The binder, a nanobody, covered a patch of a Bacillaceae DUF370 domain-containing protein where hydrophobic side chains on the strands met a helical stretch bearing both nonpolar and charged residues.

Target sequence: MYLHIGEDTLVRTSEIIAILDKESTGFSDVLEEFLARRNQEIVNLSKKEYKSIVITKDQIYYSPLAAGTLKKRSQKLTVQEFPL

Starting nanobody: EVQLLESGGGEVQPGGSLRLSCAASGFTGIPLFSSWYRQAPGKQREWVSTILYNGITNYAESVKGRFTISRDNAKNTLYLQMSSLRAEDTAVYYCATLILYLLGDLDPPVELYWGQGTLVTVKP

In silico complex, binder last:
């Protein structure tokens, strides 16, 4: 099962820990500071502004896709080989 | 309730070493980022080092090569091994942990917690 999260990047849905919405949560200046210190270790899939943060077992991604879009695609009923 | 408790501070001569610990208790989430900060008298708090849940580390330039951050996940304890200590390293050191709470949703809440601090004094 794979989820497309931007820039032709696929992640296995079973490895996703969380998908955070940059704009709609209690996203704070402190969280942004923590993330900014890890810029080089975070895979940025956005050309301009990211909309969500995808946290997997091994990697954090900045995604240009909204968290709501990614959530719908990642529902547990997508246990097939490739998400629709 | 979540608690972060630092220990291991003390007085040391220049060039000496100390190991700071930060024991975490009272949470059920994932410690996503764990960091050390420090604050010298009369100065603003500054970032020292961060370790991510996946083990990746980063350091402020002023401490690279001298300080090592690590974590023992079985003990929920964050460490800072400090070596080649200098007078400018004198400060109160704080740990901070950003916890991701898994509530069955893919957009779980995050919370930041701070310890109370431990004093490191490097004698002139």
């Amino acid at each position: 099962m794979y989820l497309h999260i931007g820039e032709d990047t696929l992640v296995r849905t079973s490895e996703i820990i969380a998908i955070l919405d940059k704009e709609s949560t209690g996203f704070s200046d402190v969280l942004e500071e923590f993330l900014a210190r890890r810029n080089q270790e975070i895979v940025n899939l956005s050309k301009k502004e990211y909309k969500s943060i995808v946290i997997t077992k091994d990697q954090i991604y900045y995604s240009p896709l909204a968290a709501g879009t990614l959530k719908k695609r990642s529902q547990k009923l997508t246990v097939q080989e490739f998400p629709l | 309730e979540v608690q972060l408790l630092e220990s291991g501070g003390g007085e040391v001569q220049p060039g000496g070493s100390l190991r700071l610990s930060c024991a975490a208790s009272g949470f059920t989430g994932i410690p996503l980022f764990s960091s050390w900060y420090r604050q010298a008298p009369g100065k603003q708090r500054e970032w020292v080092s961060t370790i991510l849940y996946n083990g990746i580390t980063n350091y402020a330039e002023s401490v690279k090569g001298r300080f090592t951050i690590s974590r023992d996940n079985a003990k929920n304890t964050l460490y800072l091994q400090m070596s080649s200590l200098r007078a400018e390293d004198t400060a109160v050191y704080y740990c901070a942990t950003l916890i991701l709470y898994l509530l069955g949703d893919l957009d779980p809440p995050v919370e930041l917690y701070w310890g109370q601090g431990t004093l490191v004094t490097v004698k002139p």

All structures were computed, so every effect on binding is a prediction and not a measurement. Residues are numbered sequentially along each chain, not by an antibody scheme. Each variant was made from and compared with the incumbent, the best design at that point.

## I56->V in CDR2

The predicted outcome of I56->V was no real change in binding. Isoleucine and valine both rested against target E41, suggesting that the extra carbon contributed little. Binder D107 gained a salt bridge to target K71 without evident benefit, and the starting design remained the incumbent.

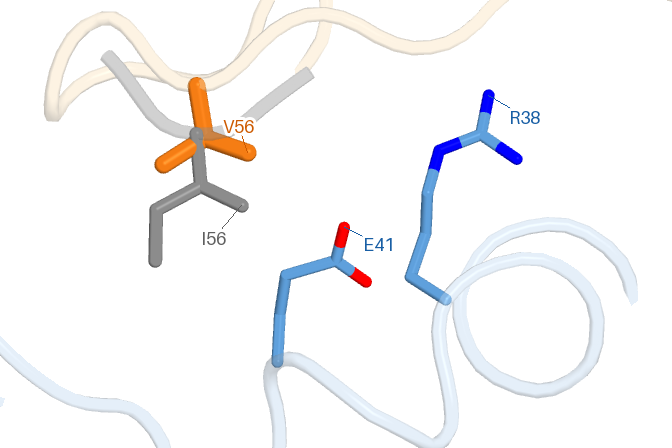
I56->V beside target R38 and E41, with the old side chain gray, the new one orange and target residues blue. The close-ups each come from a single predicted structure, whose polar contacts are dashed; some don't hold up in repeat predictions, and the text doesn't count them.

## L52->R in CDR2

Following L52->R, predicted binding was reduced, and leucine stayed. It had lain against target R38, whereas the arginine variant could not be placed reliably. A long, positive side chain beside a target arginine may have caused repulsion or crowding.

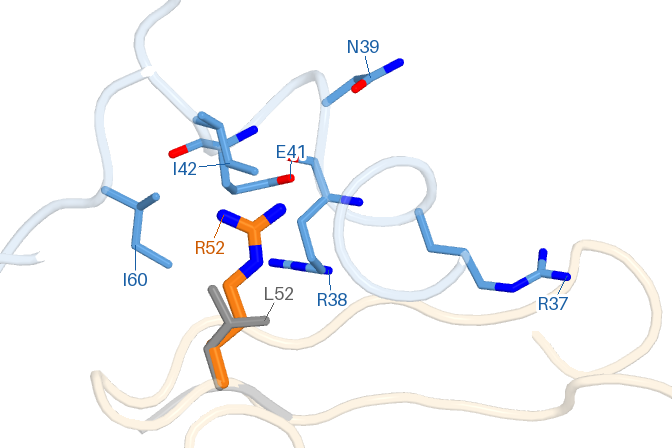
L52->R laid onto the earlier design's pose, with target R37, R38, E41 and I60.

## L98->I in CDR3

With L98->I, modelled binding came out about equal to the incumbent's. Leucine touched target L31 and F34 on the helix, while isoleucine reached only L31. Binder N58 also lost its hydrogen bond to the backbone of target R37. Neither loss appeared costly, but the mutation was not kept.

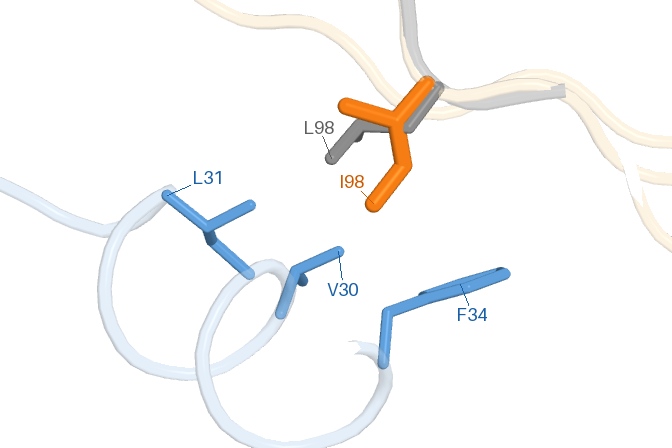
L98->I with target V30, L31 and F34.

## L106->F in CDR3

L106->F produced no real change in predicted binding and was set aside. Leucine had touched target K71 and made a backbone hydrogen bond to target I19. In a shifted pose, phenylalanine lay against target I19, K71 and S74, and binder D107 took over the backbone pairing. Losses elsewhere may have offset this: binder Y53 gave up its bond to target Q59, and binder L112 left target F34.

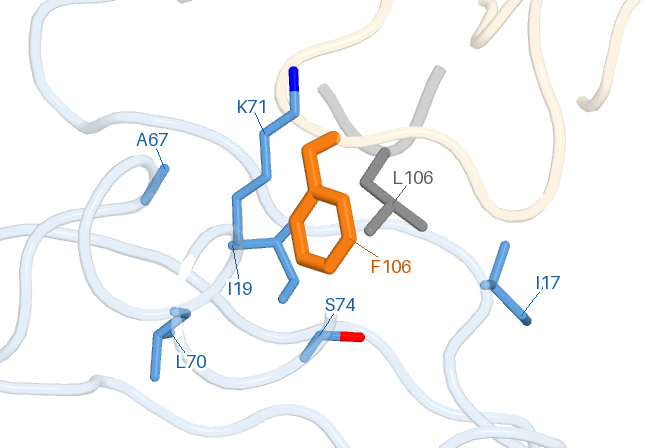
L106->F with target I17, I19, K71 and S74.

## Y53->V in CDR2

After Y53->V, computed binding was reduced, so tyrosine was retained. It had nestled against target I17, I55 and I60 and hydrogen-bonded to the backbone of target T56 and Q59. The valine variant had no dependable pose; its short side chain probably could not span that strand surface.

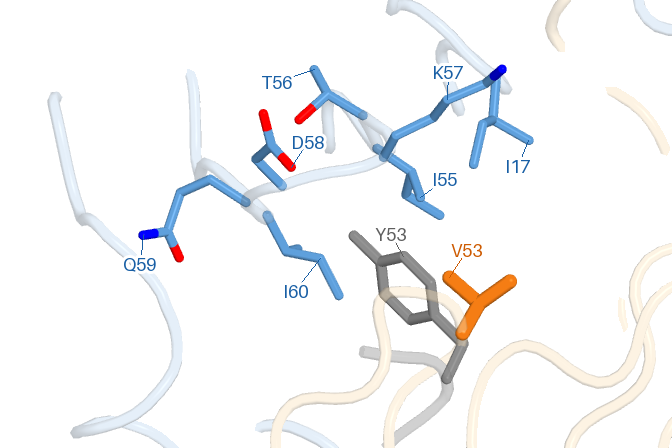
Y53->V with target I17 and I55 through I60.

## P108->G in CDR3

With P108->G, predicted binding came out stronger, and this variant became the incumbent. Proline had sat on target A18 and L20, while glycine only grazed target G26. Binder L106 moved its packing from target K71 to I19, and binder D105 picked up K71. Binder N58 and D107 lost hydrogen bonds to the target backbone. These contacts did not clearly explain the gain, though removing proline's constraint may have let the loop settle better.

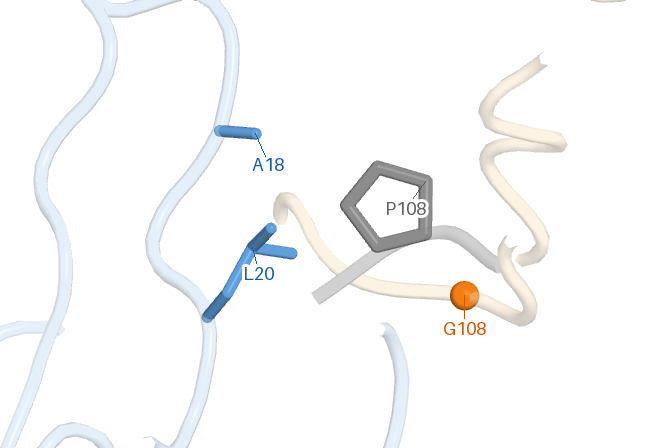
P108->G with target A18 and L20.

## V110->S in CDR3

The outcome of V110->S was a large loss of predicted binding, and valine stayed. It had only brushed target G26, and the serine variant gave no trustworthy pose, so the contacts left the loss unexplained. Valine may have supported the loop's shape or provided nonpolar cover.

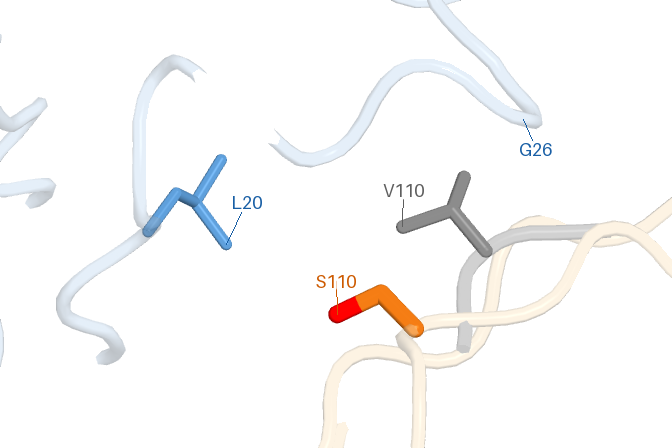
V110->S with target L20 and G26.

## Y53->T in CDR2

Following Y53->T, modelled binding was sharply reduced, and the incumbent stood. Tyrosine had joined packing on target I17, I55 and I60 with hydrogen bonds to the target backbone; the threonine variant's placement was uncertain. As with valine, insufficient reach was a likely cause, and a hydroxyl on a short side chain did not compensate.

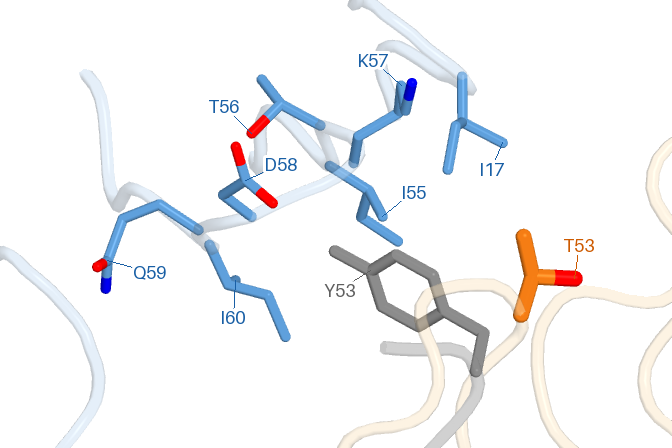
Y53->T with target I17, I55, T56, Q59 and I60.

## F33->N in CDR1

With F33->N, predicted binding came out far weaker than the incumbent's, and the mutation was dropped. Phenylalanine had bridged target F34 and L35 on the helix and I60 on a strand. No reliable pose emerged for asparagine, which was presumably too small and polar for this hydrophobic junction.

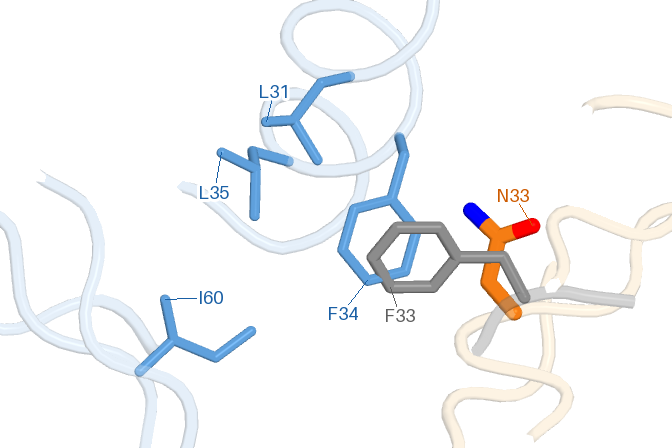
F33->N with target L31, F34, L35 and I60.

## P109->K in CDR3

P109->K brought a gain in predicted binding and was carried forward with G108. Proline had made no consistent target contact, and lysine scarcely reached target L20, so the benefit was probably indirect. Binder Y37, Y53 and L100 gained contacts with target F34, K57 and A18, respectively. Meanwhile, binder Y53 left target I17 and I55, and binder D105 left target K71. Freeing the backbone may have mattered more than adding a charge.

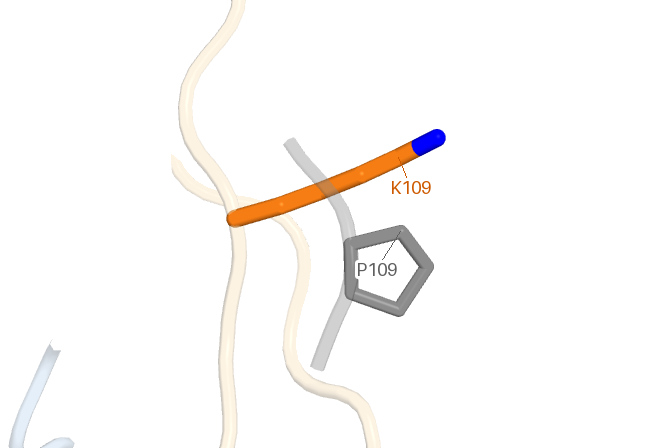
P109->K, with no target residue near enough to be drawn.

## I56->V alongside G108 and K109

Following I56->V in this newer background, computed binding was essentially unaltered. Isoleucine no longer held a steady target contact, whereas valine touched target E41. Binder L106 gained packing on target I19, and binder Y53 lost it on target K57. The position again seemed indifferent to the swap, and isoleucine remained.

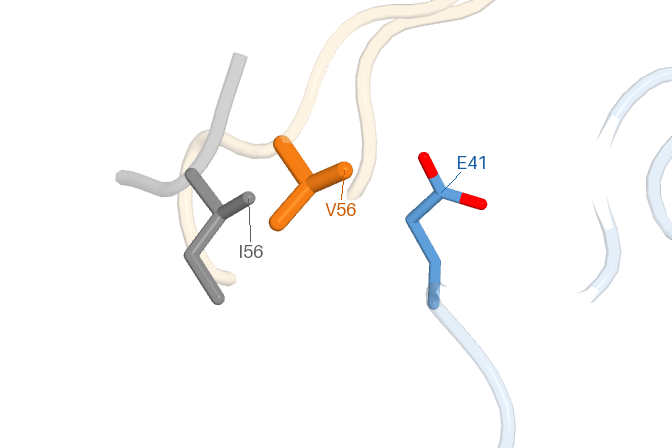
I56->V with target E41.

## L52->M in CDR2

With L52->M, predicted binding came out stronger, and M52 joined G108 and K109 in the incumbent. Leucine by then lay against target E41; methionine kept that contact and also reached target I60. Its flexible, uncharged chain plausibly fitted the space between helix and strand better. Binder L32 also gained contact with target I60, and binder W47 with target R37.

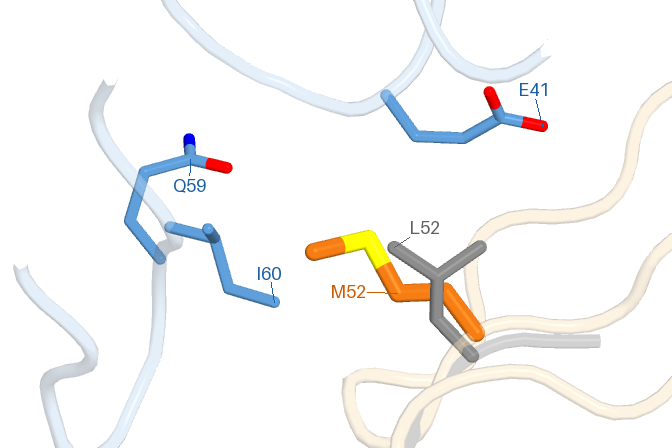
L52->M with target E41, Q59 and I60.

## L106->D in CDR3

The modelled outcome of L106->D was a loss of binding, so leucine stayed. The backbone hydrogen bond to target I19 survived, but packing moved from target I16 to I19 and K71. Binder L32 lost target I60, and binder F33 lost target E41. Since phenylalanine had been tolerated, the likely cost was placing a carboxylate against a nonpolar strand, even with a lysine nearby.

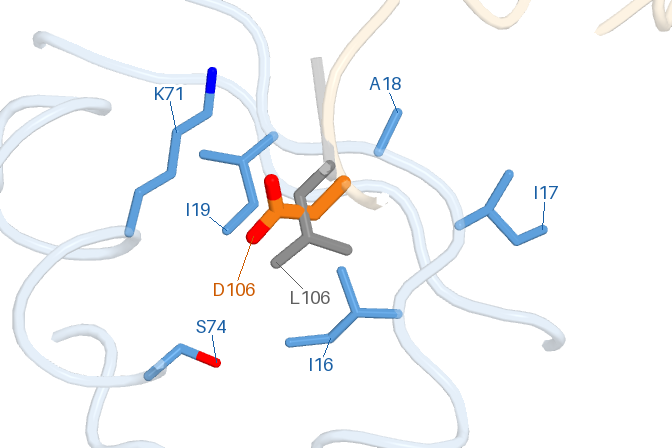
L106->D with target I16 through I19, K71 and S74.

## Y53->F in CDR2

After Y53->F, predicted binding was about unchanged, and tyrosine was kept. Phenylalanine gave up the hydrogen bonds to the backbone of target T56 and Q59, but still lay on target K57 and I60 and added D58 and Q59. Taken with the valine and threonine results, this suggested that the ring mattered more than the hydroxyl.

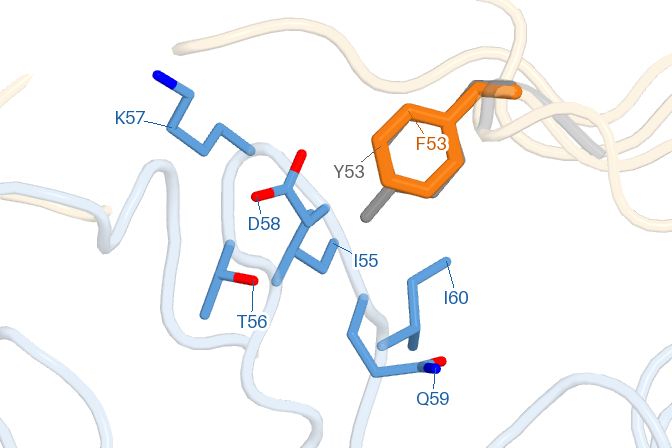
Y53->F with target I55 through I60.

## L112->Y in CDR3

With L112->Y, computed binding came out weaker, and the incumbent held. Leucine had leaned on target F34, whereas tyrosine met V30 instead. Binder L32 lost target I60, and binder F33 lost target E41 and I42, although binder I56 and L106 added contacts. The bulkier ring may have disturbed how the binder sat on the helix.

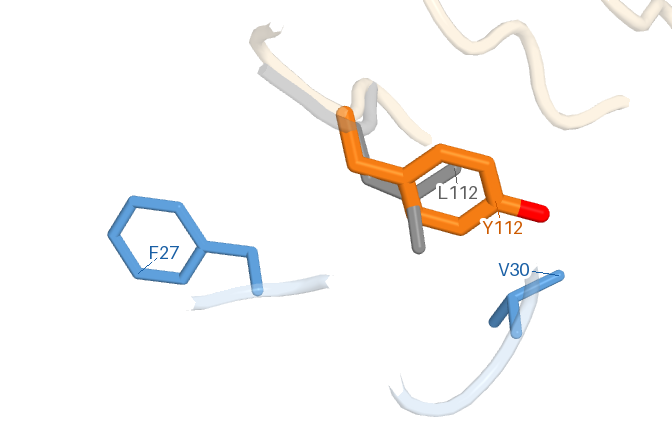
L112->Y with target F27 and V30, the old binder laid onto the new pose.

## F33->L in CDR1

F33->L resulted in a loss of predicted binding and was not adopted. In the incumbent, phenylalanine reached target F34, R38, E41, I42 and I60; leucine touched only target F34 and L35. Hydrogen bonds from binder S35 and T50 to target R38 disappeared, as did binder L32's contact with target I60. Hydrophobicity alone apparently could not replace the broad ring.

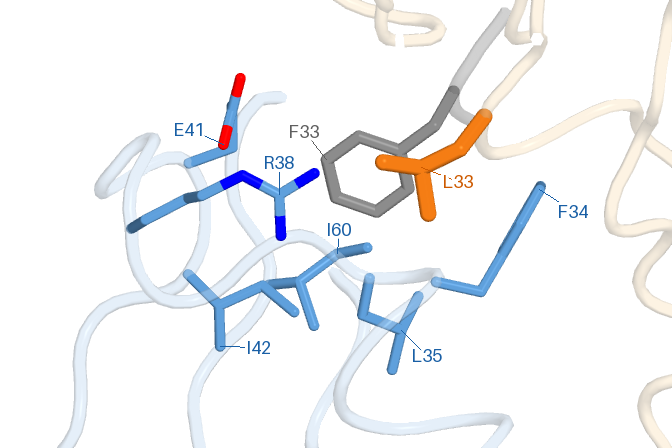
F33->L with target F34, L35, R38, E41, I42 and I60.

## L100->I in CDR3

Following L100->I, modelled binding was reduced, and leucine was retained. It had covered target A18, L20 and I55, while isoleucine kept only L20. Binder F33 traded target E41 and I42 for L35, and binder L32 lost target I60; new contacts at binder I56 and L106 did not compensate. Branching closer to the backbone probably suited the strand surface less well.

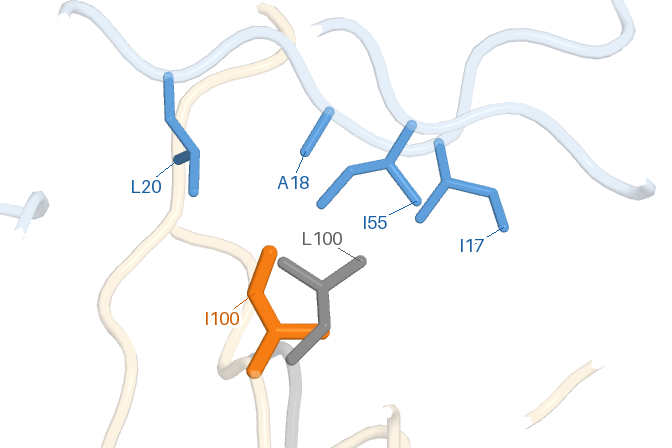
L100->I with target I17, A18, L20 and I55.

## M52->N in CDR2

With M52->N, predicted binding came out weaker than the incumbent's, so methionine stayed. It had spanned target E41 and I60, whereas asparagine merely skimmed E41. Binder L32 also lost target I60, though binder L106 gained packing on target I19. A short polar side chain seemed unable to supply methionine's nonpolar reach.

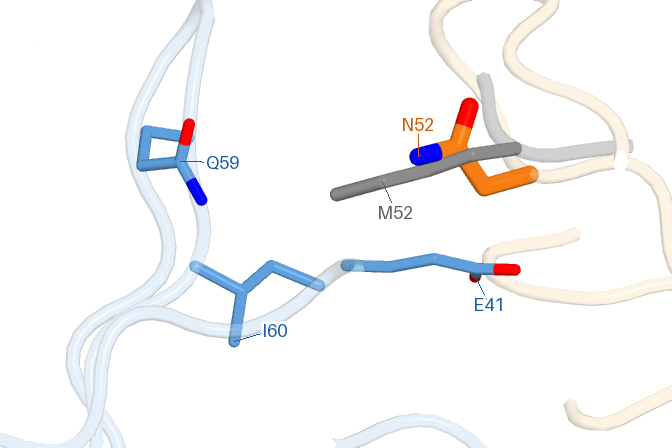
M52->N with target E41, Q59 and I60.

## The best design and the target's preferences

The top-ranked design carried L52->M, P108->G and P109->K. Its predicted binding was far better than that of the start, and its interface was modelled with moderate confidence.

Final nanobody: EVQLLESGGGEVQPGGSLRLSCAASGFTGIPLFSSWYRQAPGKQREWVSTIMYNGITNYAESVKGRFTISRDNAKNTLYLQMSSLRAEDTAVYYCATLILYLLGDLDGKVELYWGQGTLVTVKP

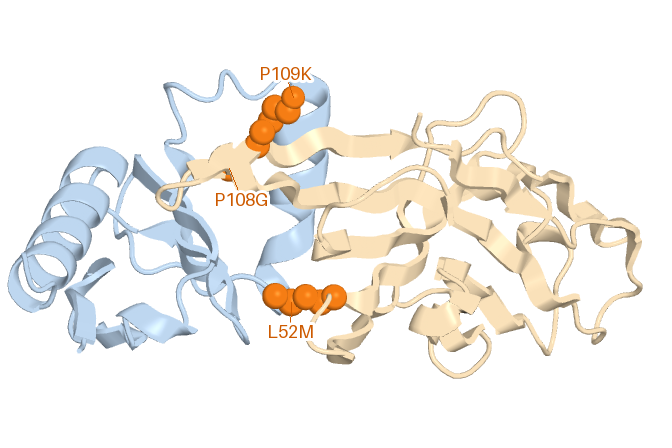
The final complex, with the target pale blue, the binder pale orange and side chains that differ from the start as orange spheres.

The predictions favored a mostly hydrophobic binder face spanning the target's helix and strands. At its centre, they called for phenylalanine at binder position 33 between target F34 and I60, methionine at 52 reaching target E41 and I60, and an aromatic ring at 53, either tyrosine or phenylalanine. Hydrogen bonds from binder S35 and T50 to target R38 bordered this core, though those positions were not varied.

In CDR3, they favored leucine at 100 over target A18, L20 and I55, a nonpolar residue at 106 beside target I19, valine at 110, which finally rested on target F27, and leucine at 112 against target F34. Glycine at 108 and lysine at 109 were each preferred to proline, probably through loop shape. Binder positions 56 and 98 tolerated conservative swaps.

The changes to avoid, on these predictions, were smaller side chains at binder positions 33 and 53, polar or charged ones at 52, 106 and 110, isoleucine at 100 and tyrosine at 112.